Q: The target is NirD, the small subunit of nitrite reductase from Pseudomonadota.

Target sequence: MMWKNICKASELDQDQGVSVTVEGKEIGVFLVDEKPYAIADICPHAYARLSQGFVDGDTVECPLHEAVFEIKTGKCTKGPGSDVTIYPIQIVDGQVQIQL

Starting nanobody: EVQLVESGGGLVQPGGSLRLSCAASGVTLPVLAYGWFRQAPGKGREFVATHIIDGGGDRTNYADSVKGRFTISRDNAGNSVYLQMNSLRAEDTAVYYCLFNIRPSPGSGVGDLYWGQGTQVTVSS

This is the structural model for those sequences.
């Protein structure tokens, strides 16, 4: 398992996710309490990106309907649907890194 | 370029009504969904209503806080989206944003969101 650089840490924001594509996978990257988290970016209920969703602390709401996901765990806590995949993530020397 | 312009906001008394409009221009690729979100001062963005353009099921979603009071609609040409807001309450005070989810290419299975500058709704005695 190898760490892959996906973006600069300076691109992350506590109020908005960042969308990246790595090896054909679409991933939403978020900051919660200054720590990075990575979840699958595609809402399983609609054709929307969770990285464009409505962040509220440690949750993100799908922008197209009422699904709410815990950013740290990928767990769907509101709405009819599946959890999203989470990915190991870290920041090293200003680079955000992920394992797929 | 995609541009969305919201209008129709204003000051209204509790129990009153407003109709918000959203004019879309520069939309050349398929629209997957349209809707509204809002942001009250000092709060995060909040889902209000969406209509998802697909082939099945109930495709219109409302936040629990607005169900039965708000109705989303679209004109026949698809260039304008509306939000009819009835029985307005003080907690509906916010900037309201129109959103469109638009495919970035004809074959894309996911859309990108666009929204405008917002229109202020103030519900106050």

A: All structures and binding effects here are computed, not measured.

Q: Numbering each chain sequentially, classify the predicted effect on affinity of the binder mutations G to E at position 109 and L to I at 113: enhancing, neutral or detrimental?

A: Neutral. Like glycine, E109 only grazes the target's Y47. I113 keeps leucine's backbone hydrogen bond to target Q52 and its packing against Q52 and P63, adding L64. The starting design remains the parent.

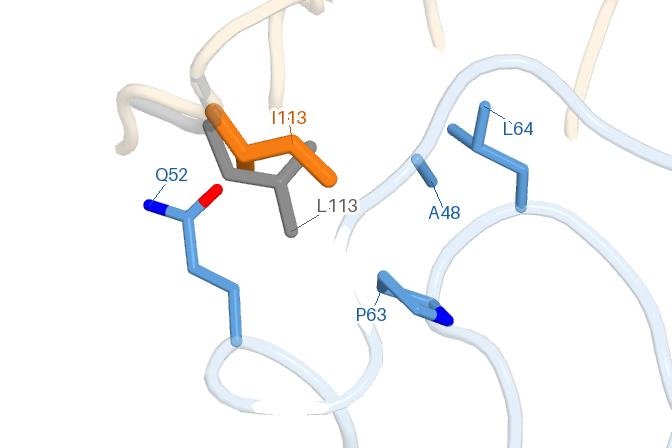
L to I at 113 near target Q52, P63 and L64, with the old side chain gray, the new orange and the target blue. These views use one predicted model apiece and draw its polar contacts as dashes; some don't hold up in repeat predictions, and the text doesn't count them.

Q: Are A to V at position 33 and V to T at 110 expected to increase affinity?

A: No; a large decrease is expected. In the parent, A33 rests against target L64, and V110 against I42 and R49. The mutant has no reliable pose, so crowding at 33 and added polarity at 110 are only possible causes.

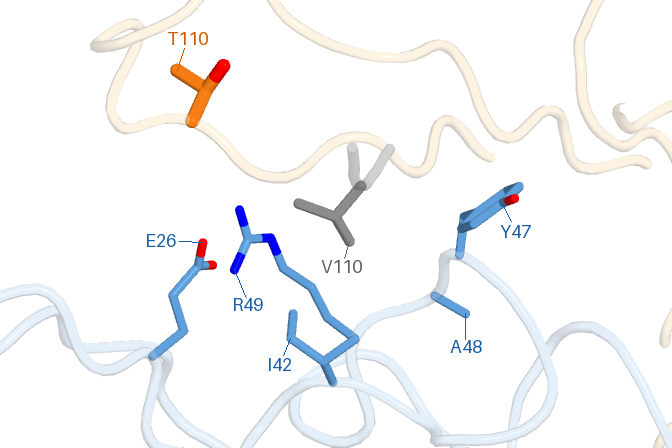
V to T at 110, overlaid on the parent's pose near target I42 and R49.

Q: Relative to the parent, would N to T at position 101 and L to G at 113 raise or lower predicted binding?

A: Lower it, most likely. The mutant cannot be placed confidently. Threonine may not reach the target's Y47 backbone, which N101 hydrogen-bonds to, and glycine has no side chain to lay against target Q52 and P63.

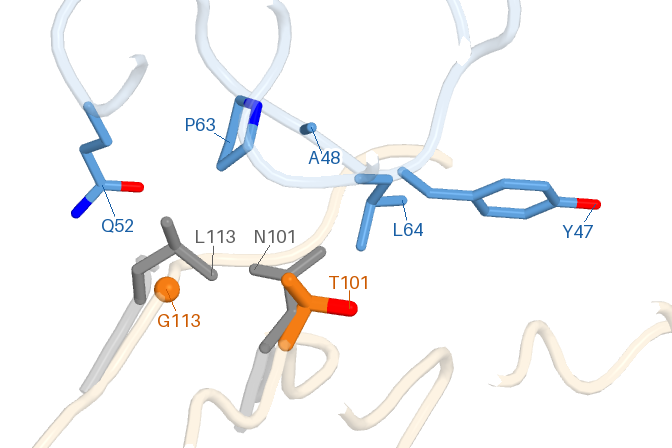
N to T at 101 and L to G at 113 near target Y47, Q52 and P63.

Q: After N to L at position 101 and L to I at 113, does the modelled binder bind more or less avidly?

A: Less avidly, it seems. L101 packs against target Y47, A48 and L64 but cannot make asparagine's hydrogen bond. I113 loses its bond to target Q52, and binder F47 leaves target L64. Since I113 was tolerated earlier, suspicion falls on L101.

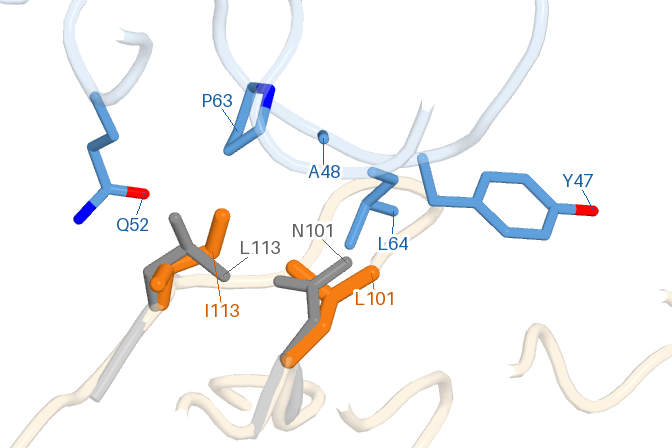
N to L at 101 and L to I at 113 near target Y47, A48 and Q52.

Q: Tell me whether L to M at position 99 and G to A at 109 leave predicted binding better or worse.

A: Worse. The parent's L99 only brushes target P63 and L64, and G109 brushes Y47. These faint contacts don't explain the loss, and the mutant's pose is uncertain.

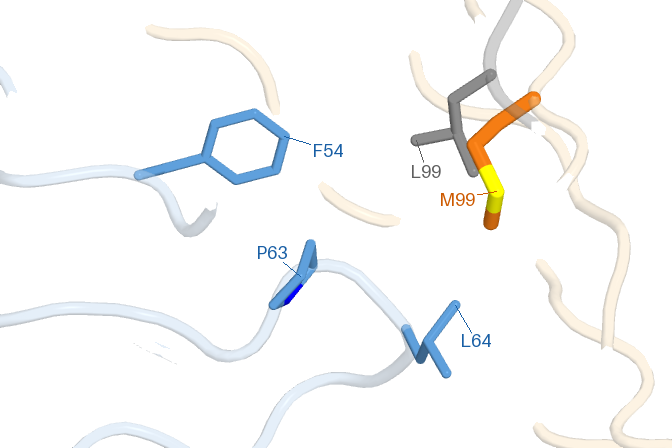
L to M at 99 near target F54, P63 and L64.

Q: Is the mutant with T to V at position 50 and L to Y at 99 predicted to be the better binder?

A: Yes, predicted better, and it becomes the parent. Y99 packs against target F54 and hydrogen-bonds to the P63 backbone, plausibly filling space that leucine left open. V50 gives up threonine's bond to the target's L64 backbone but keeps packing there, while binder I52 gains contact with L64 and binder F47 loses it. Neither mutation can be credited separately.

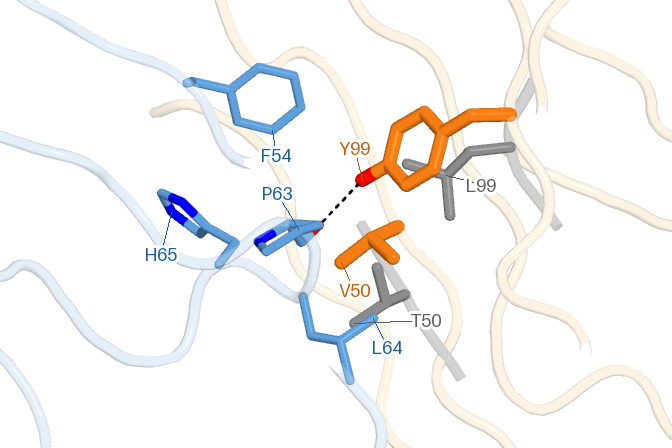
T to V at 50 and L to Y at 99 near target F54, P63 and L64.

Q: How would you classify the predicted effect of Y to P at position 99 and N to Y at 101?

A: Strongly detrimental, with no dependable pose. The mutations remove the side chains that hydrogen-bond to the target backbone at P63 and Y47, and proline may also distort the base of CDR3.

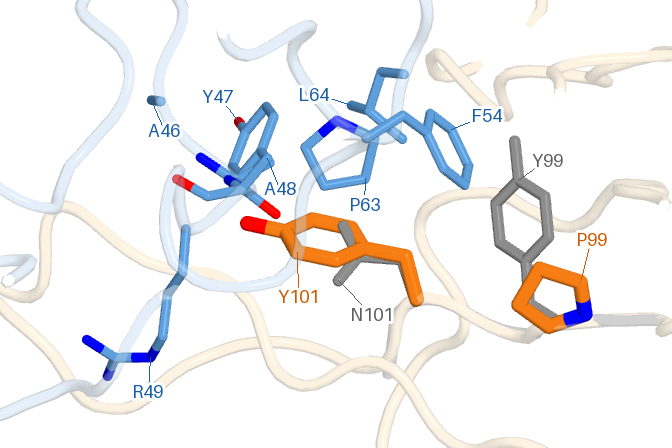
Y to P at 99 and N to Y at 101, overlaid on the parent's pose near target Y47, F54 and P63.

Q: Should V to Y at position 50 and N to M at 101 increase affinity?

A: No; a large decrease is expected. Y50 adds hydrogen bonds to target E66 and the L64 backbone, and packs against H65. But M101, touching target A48 and L64, lacks the Y47 bond, and binder Y99 loses target F54. Those losses apparently outweigh the gains.

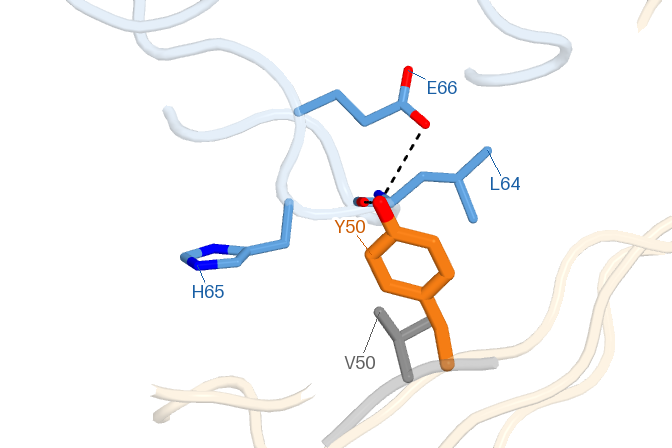
V to Y at 50 near target L64, H65 and E66.

Q: Would P to V at position 104 and V to I at 110 raise or lower predicted binding?

A: Raise it, most likely, so both are carried forward. V104 grazes target R49, where proline had no steady contact. I110 stays against target I42 but lets go of R49. The contacts hardly explain the gain; a better hydrophobic fit or a freer loop might.

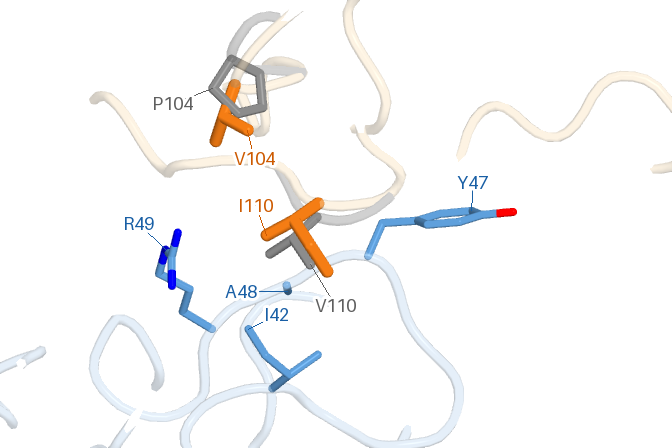
P to V at 104 and V to I at 110 near target I42 and R49.

Q: With A to P at position 33 and L to P at 113, is modelled binding more or less avid?

A: Much less avid, it seems, and no convincing pose emerges. The parent's A33 just touches target L64, while L113 bonds to target Q52 through its backbone. Proline restricts the backbone and lacks an amide hydrogen, which could disrupt either site.

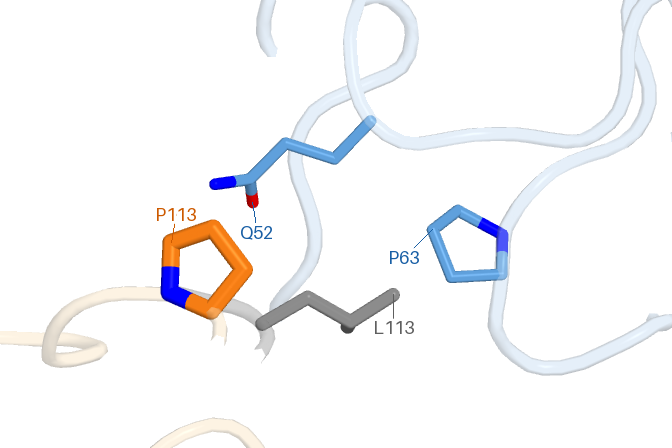
L to P at 113, overlaid on the parent's pose near target Q52 and P63.

Q: Do I to M at position 52 and Y to E at 99 leave predicted binding better or worse?

A: Worse. M52 trades isoleucine's packing on target L64 and E66 for A46. E99 only skims target P63 and L64, losing tyrosine's hydrogen bond and F54 contact; a charge probably suits this nonpolar patch poorly. The salt bridge from binder R59 to target E66 also disappears.

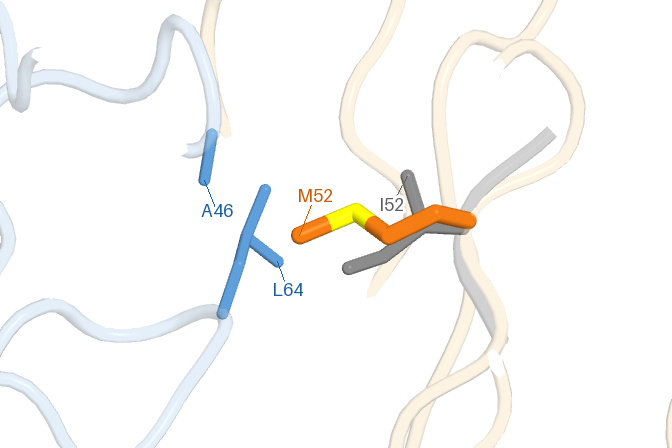
I to M at 52, with the parent overlaid on the new pose near target A46 and L64.

Q: Is the mutant with Y to D at position 99 and D to S at 112 predicted to bind better?

A: No, predicted far worse. Short, charged D99 makes no lasting contact with the target. S112 forfeits aspartate's salt bridge to target R49 and merely brushes Q52, so two attachments go at once.

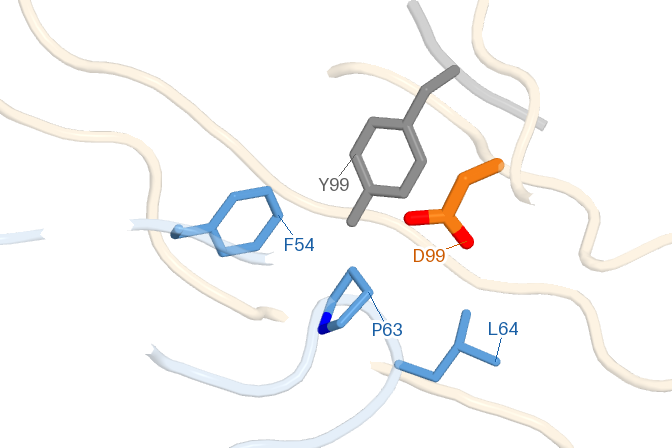
Y to D at 99 near target F54, P63 and L64.

Q: Classify the predicted effect of Y to H at position 99 and L to I at 113.

A: Strongly detrimental. H99 packs against target L64 but loses F54 and the P63 bond, while I113 keeps its bond to target Q52. The pose shifts, and binder R45 loses its bond to the target's G53 backbone. Histidine may be too short to replace tyrosine.

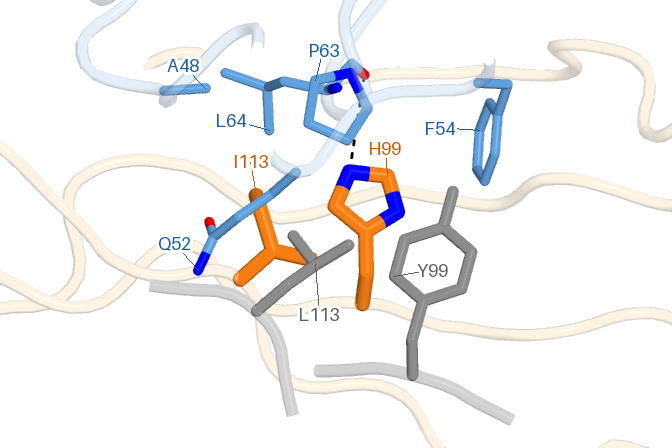
Y to H at 99 and L to I at 113 near target Q52, F54, P63 and L64.

Q: Is affinity expected to rise with I to F at position 52 and D to L at 112?

A: No; a steep drop is expected, and the pose is unresolved. Phenylalanine may not fit where isoleucine meets target L64 and E66, and leucine cannot form the salt bridge to target R49.

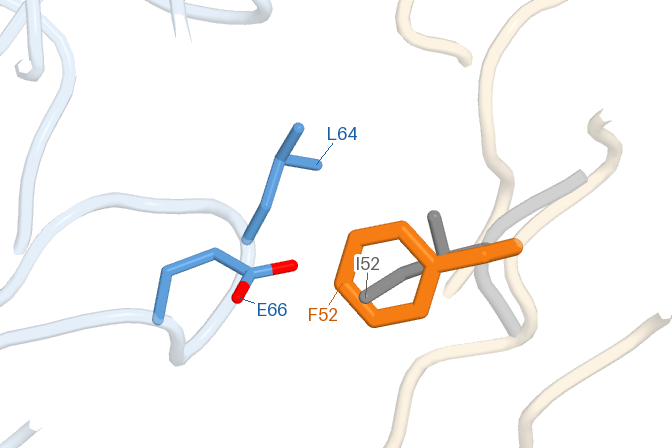
I to F at 52 near target L64 and E66.

Q: Would Y to E at position 99 and D to R at 112 raise or lower predicted binding?

A: Lower it sharply, most likely. Without a trustworthy pose, the reasons are inferred: glutamate removes the ring that meets target F54, and arginine puts a like charge near target R49.

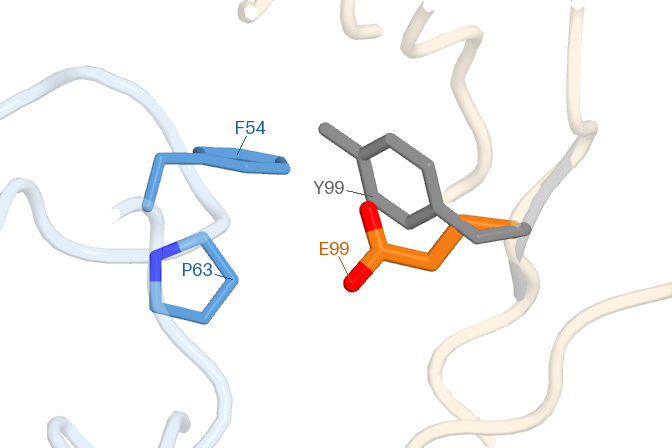
Y to E at 99, overlaid on the parent's pose near target F54 and P63.

Q: After L to I at position 32 and Y to S at 99, is modelled binding tighter or weaker?

A: Much weaker, it seems. L32 only grazed target Y47, and neither new residue makes steady contact. Binder W115 picks up target F54, but binder F47 loses it and I52 leaves target L64. Serine probably leaves a gap.

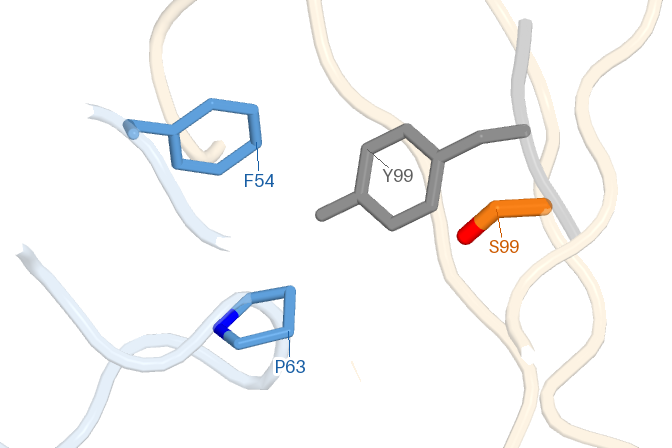
Y to S at 99 near target F54 and P63.

Q: Tell me whether Y to K at position 99 and G to P at 109 leave predicted binding better or worse.

A: Far worse. K99 hydrogen-bonds to the target backbone at P63 and L64 but misses F54, and binder I52 loses its packing. P109, like glycine, just brushes target Y47. Hydrogen bonds alone apparently cannot replace the ring.

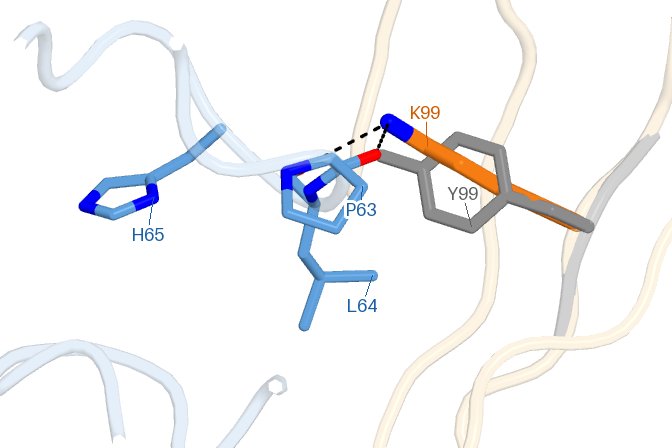
Y to K at 99, with the parent overlaid on the new pose near target P63, L64 and H65.

Q: Is the mutant with V to Q at position 104 and D to W at 112 the better predicted binder?

A: Yes, predicted better, and it becomes the parent. W112 surrenders the salt bridge but packs against target S19, R49 and Q52. Q104 hydrogen-bonds to R49, which valine only grazed. Together, a broad ring and a polar partner may serve this arginine better than aspartate did.

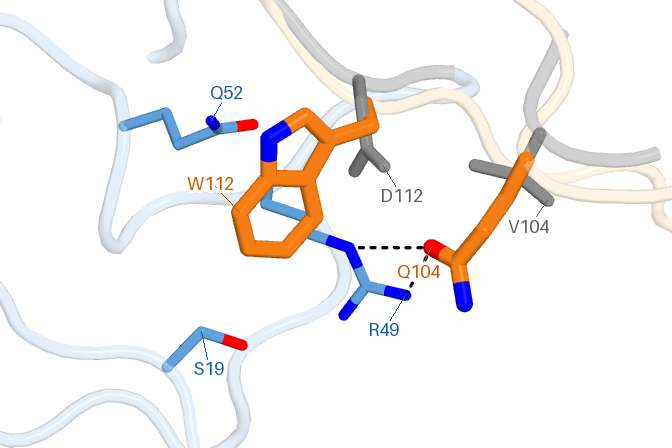
V to Q at 104 and D to W at 112 near target S19, R49 and Q52.

Q: What is the predicted effect of I to F at position 52 and L to H at 113?

A: Strongly detrimental, with no credible pose. Both replace branched aliphatic side chains with rings, which may fit poorly against target L64 and P63, respectively.

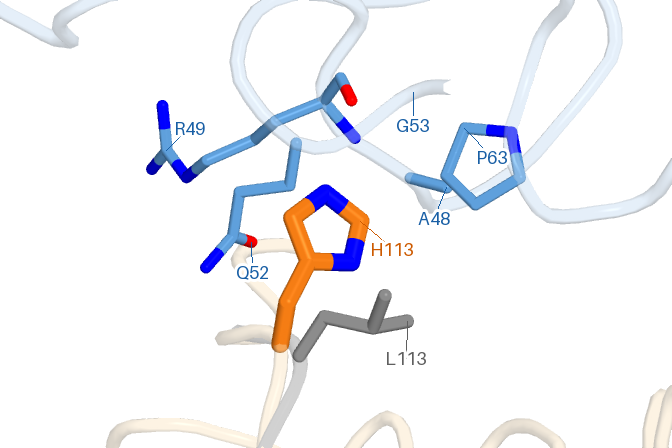
L to H at 113, overlaid on the parent's pose near target Q52 and P63.

Q: Which design is best overall?

A: The one carrying V50, Y99, Q104, I110 and W112. It is predicted to bind far better than the start, with a confidently modelled interface.

Final sequence: EVQLVESGGGLVQPGGSLRLSCAASGVTLPVLAYGWFRQAPGKGREFVAVHIIDGGGDRTNYADSVKGRFTISRDNAGNSVYLQMNSLRAEDTAVYYCYFNIRQSPGSGIGWLYWGQGTQVTVSS

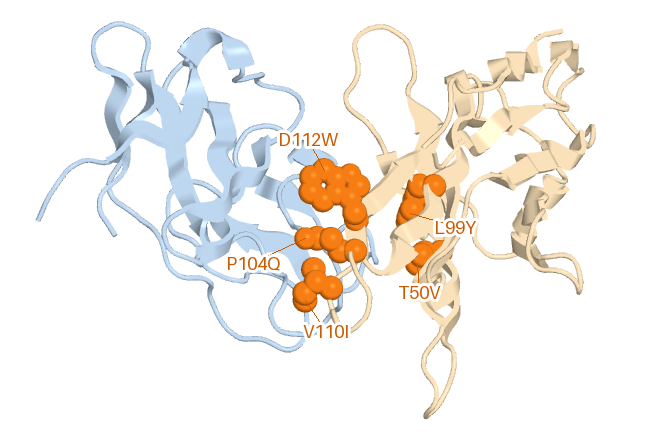
The final complex, with the target pale blue, the binder pale orange and the changed side chains as orange spheres.

Q: What does this target want from a binder?

A: The predictions favor covering the target's F54, P63 and L64 with nonpolar side chains: binder F37, F47 and Y99 on F54, L113 on P63, and the modestly sized A33, V50 and I52 on L64. They also favor hydrogen bonds to the target backbone, from binder Y99 to P63, N101 to Y47 and R45 to G53. Nearby, binder Q104 and W112 engage target R49, I110 meets I42, and R59 pairs with E66.

They disfavor replacing Y99 with small or charged residues, losing asparagine at 101, rings at 50 or 52, and glycine, proline or histidine at 113. Because mutations came in pairs, each single-position preference remains an inference.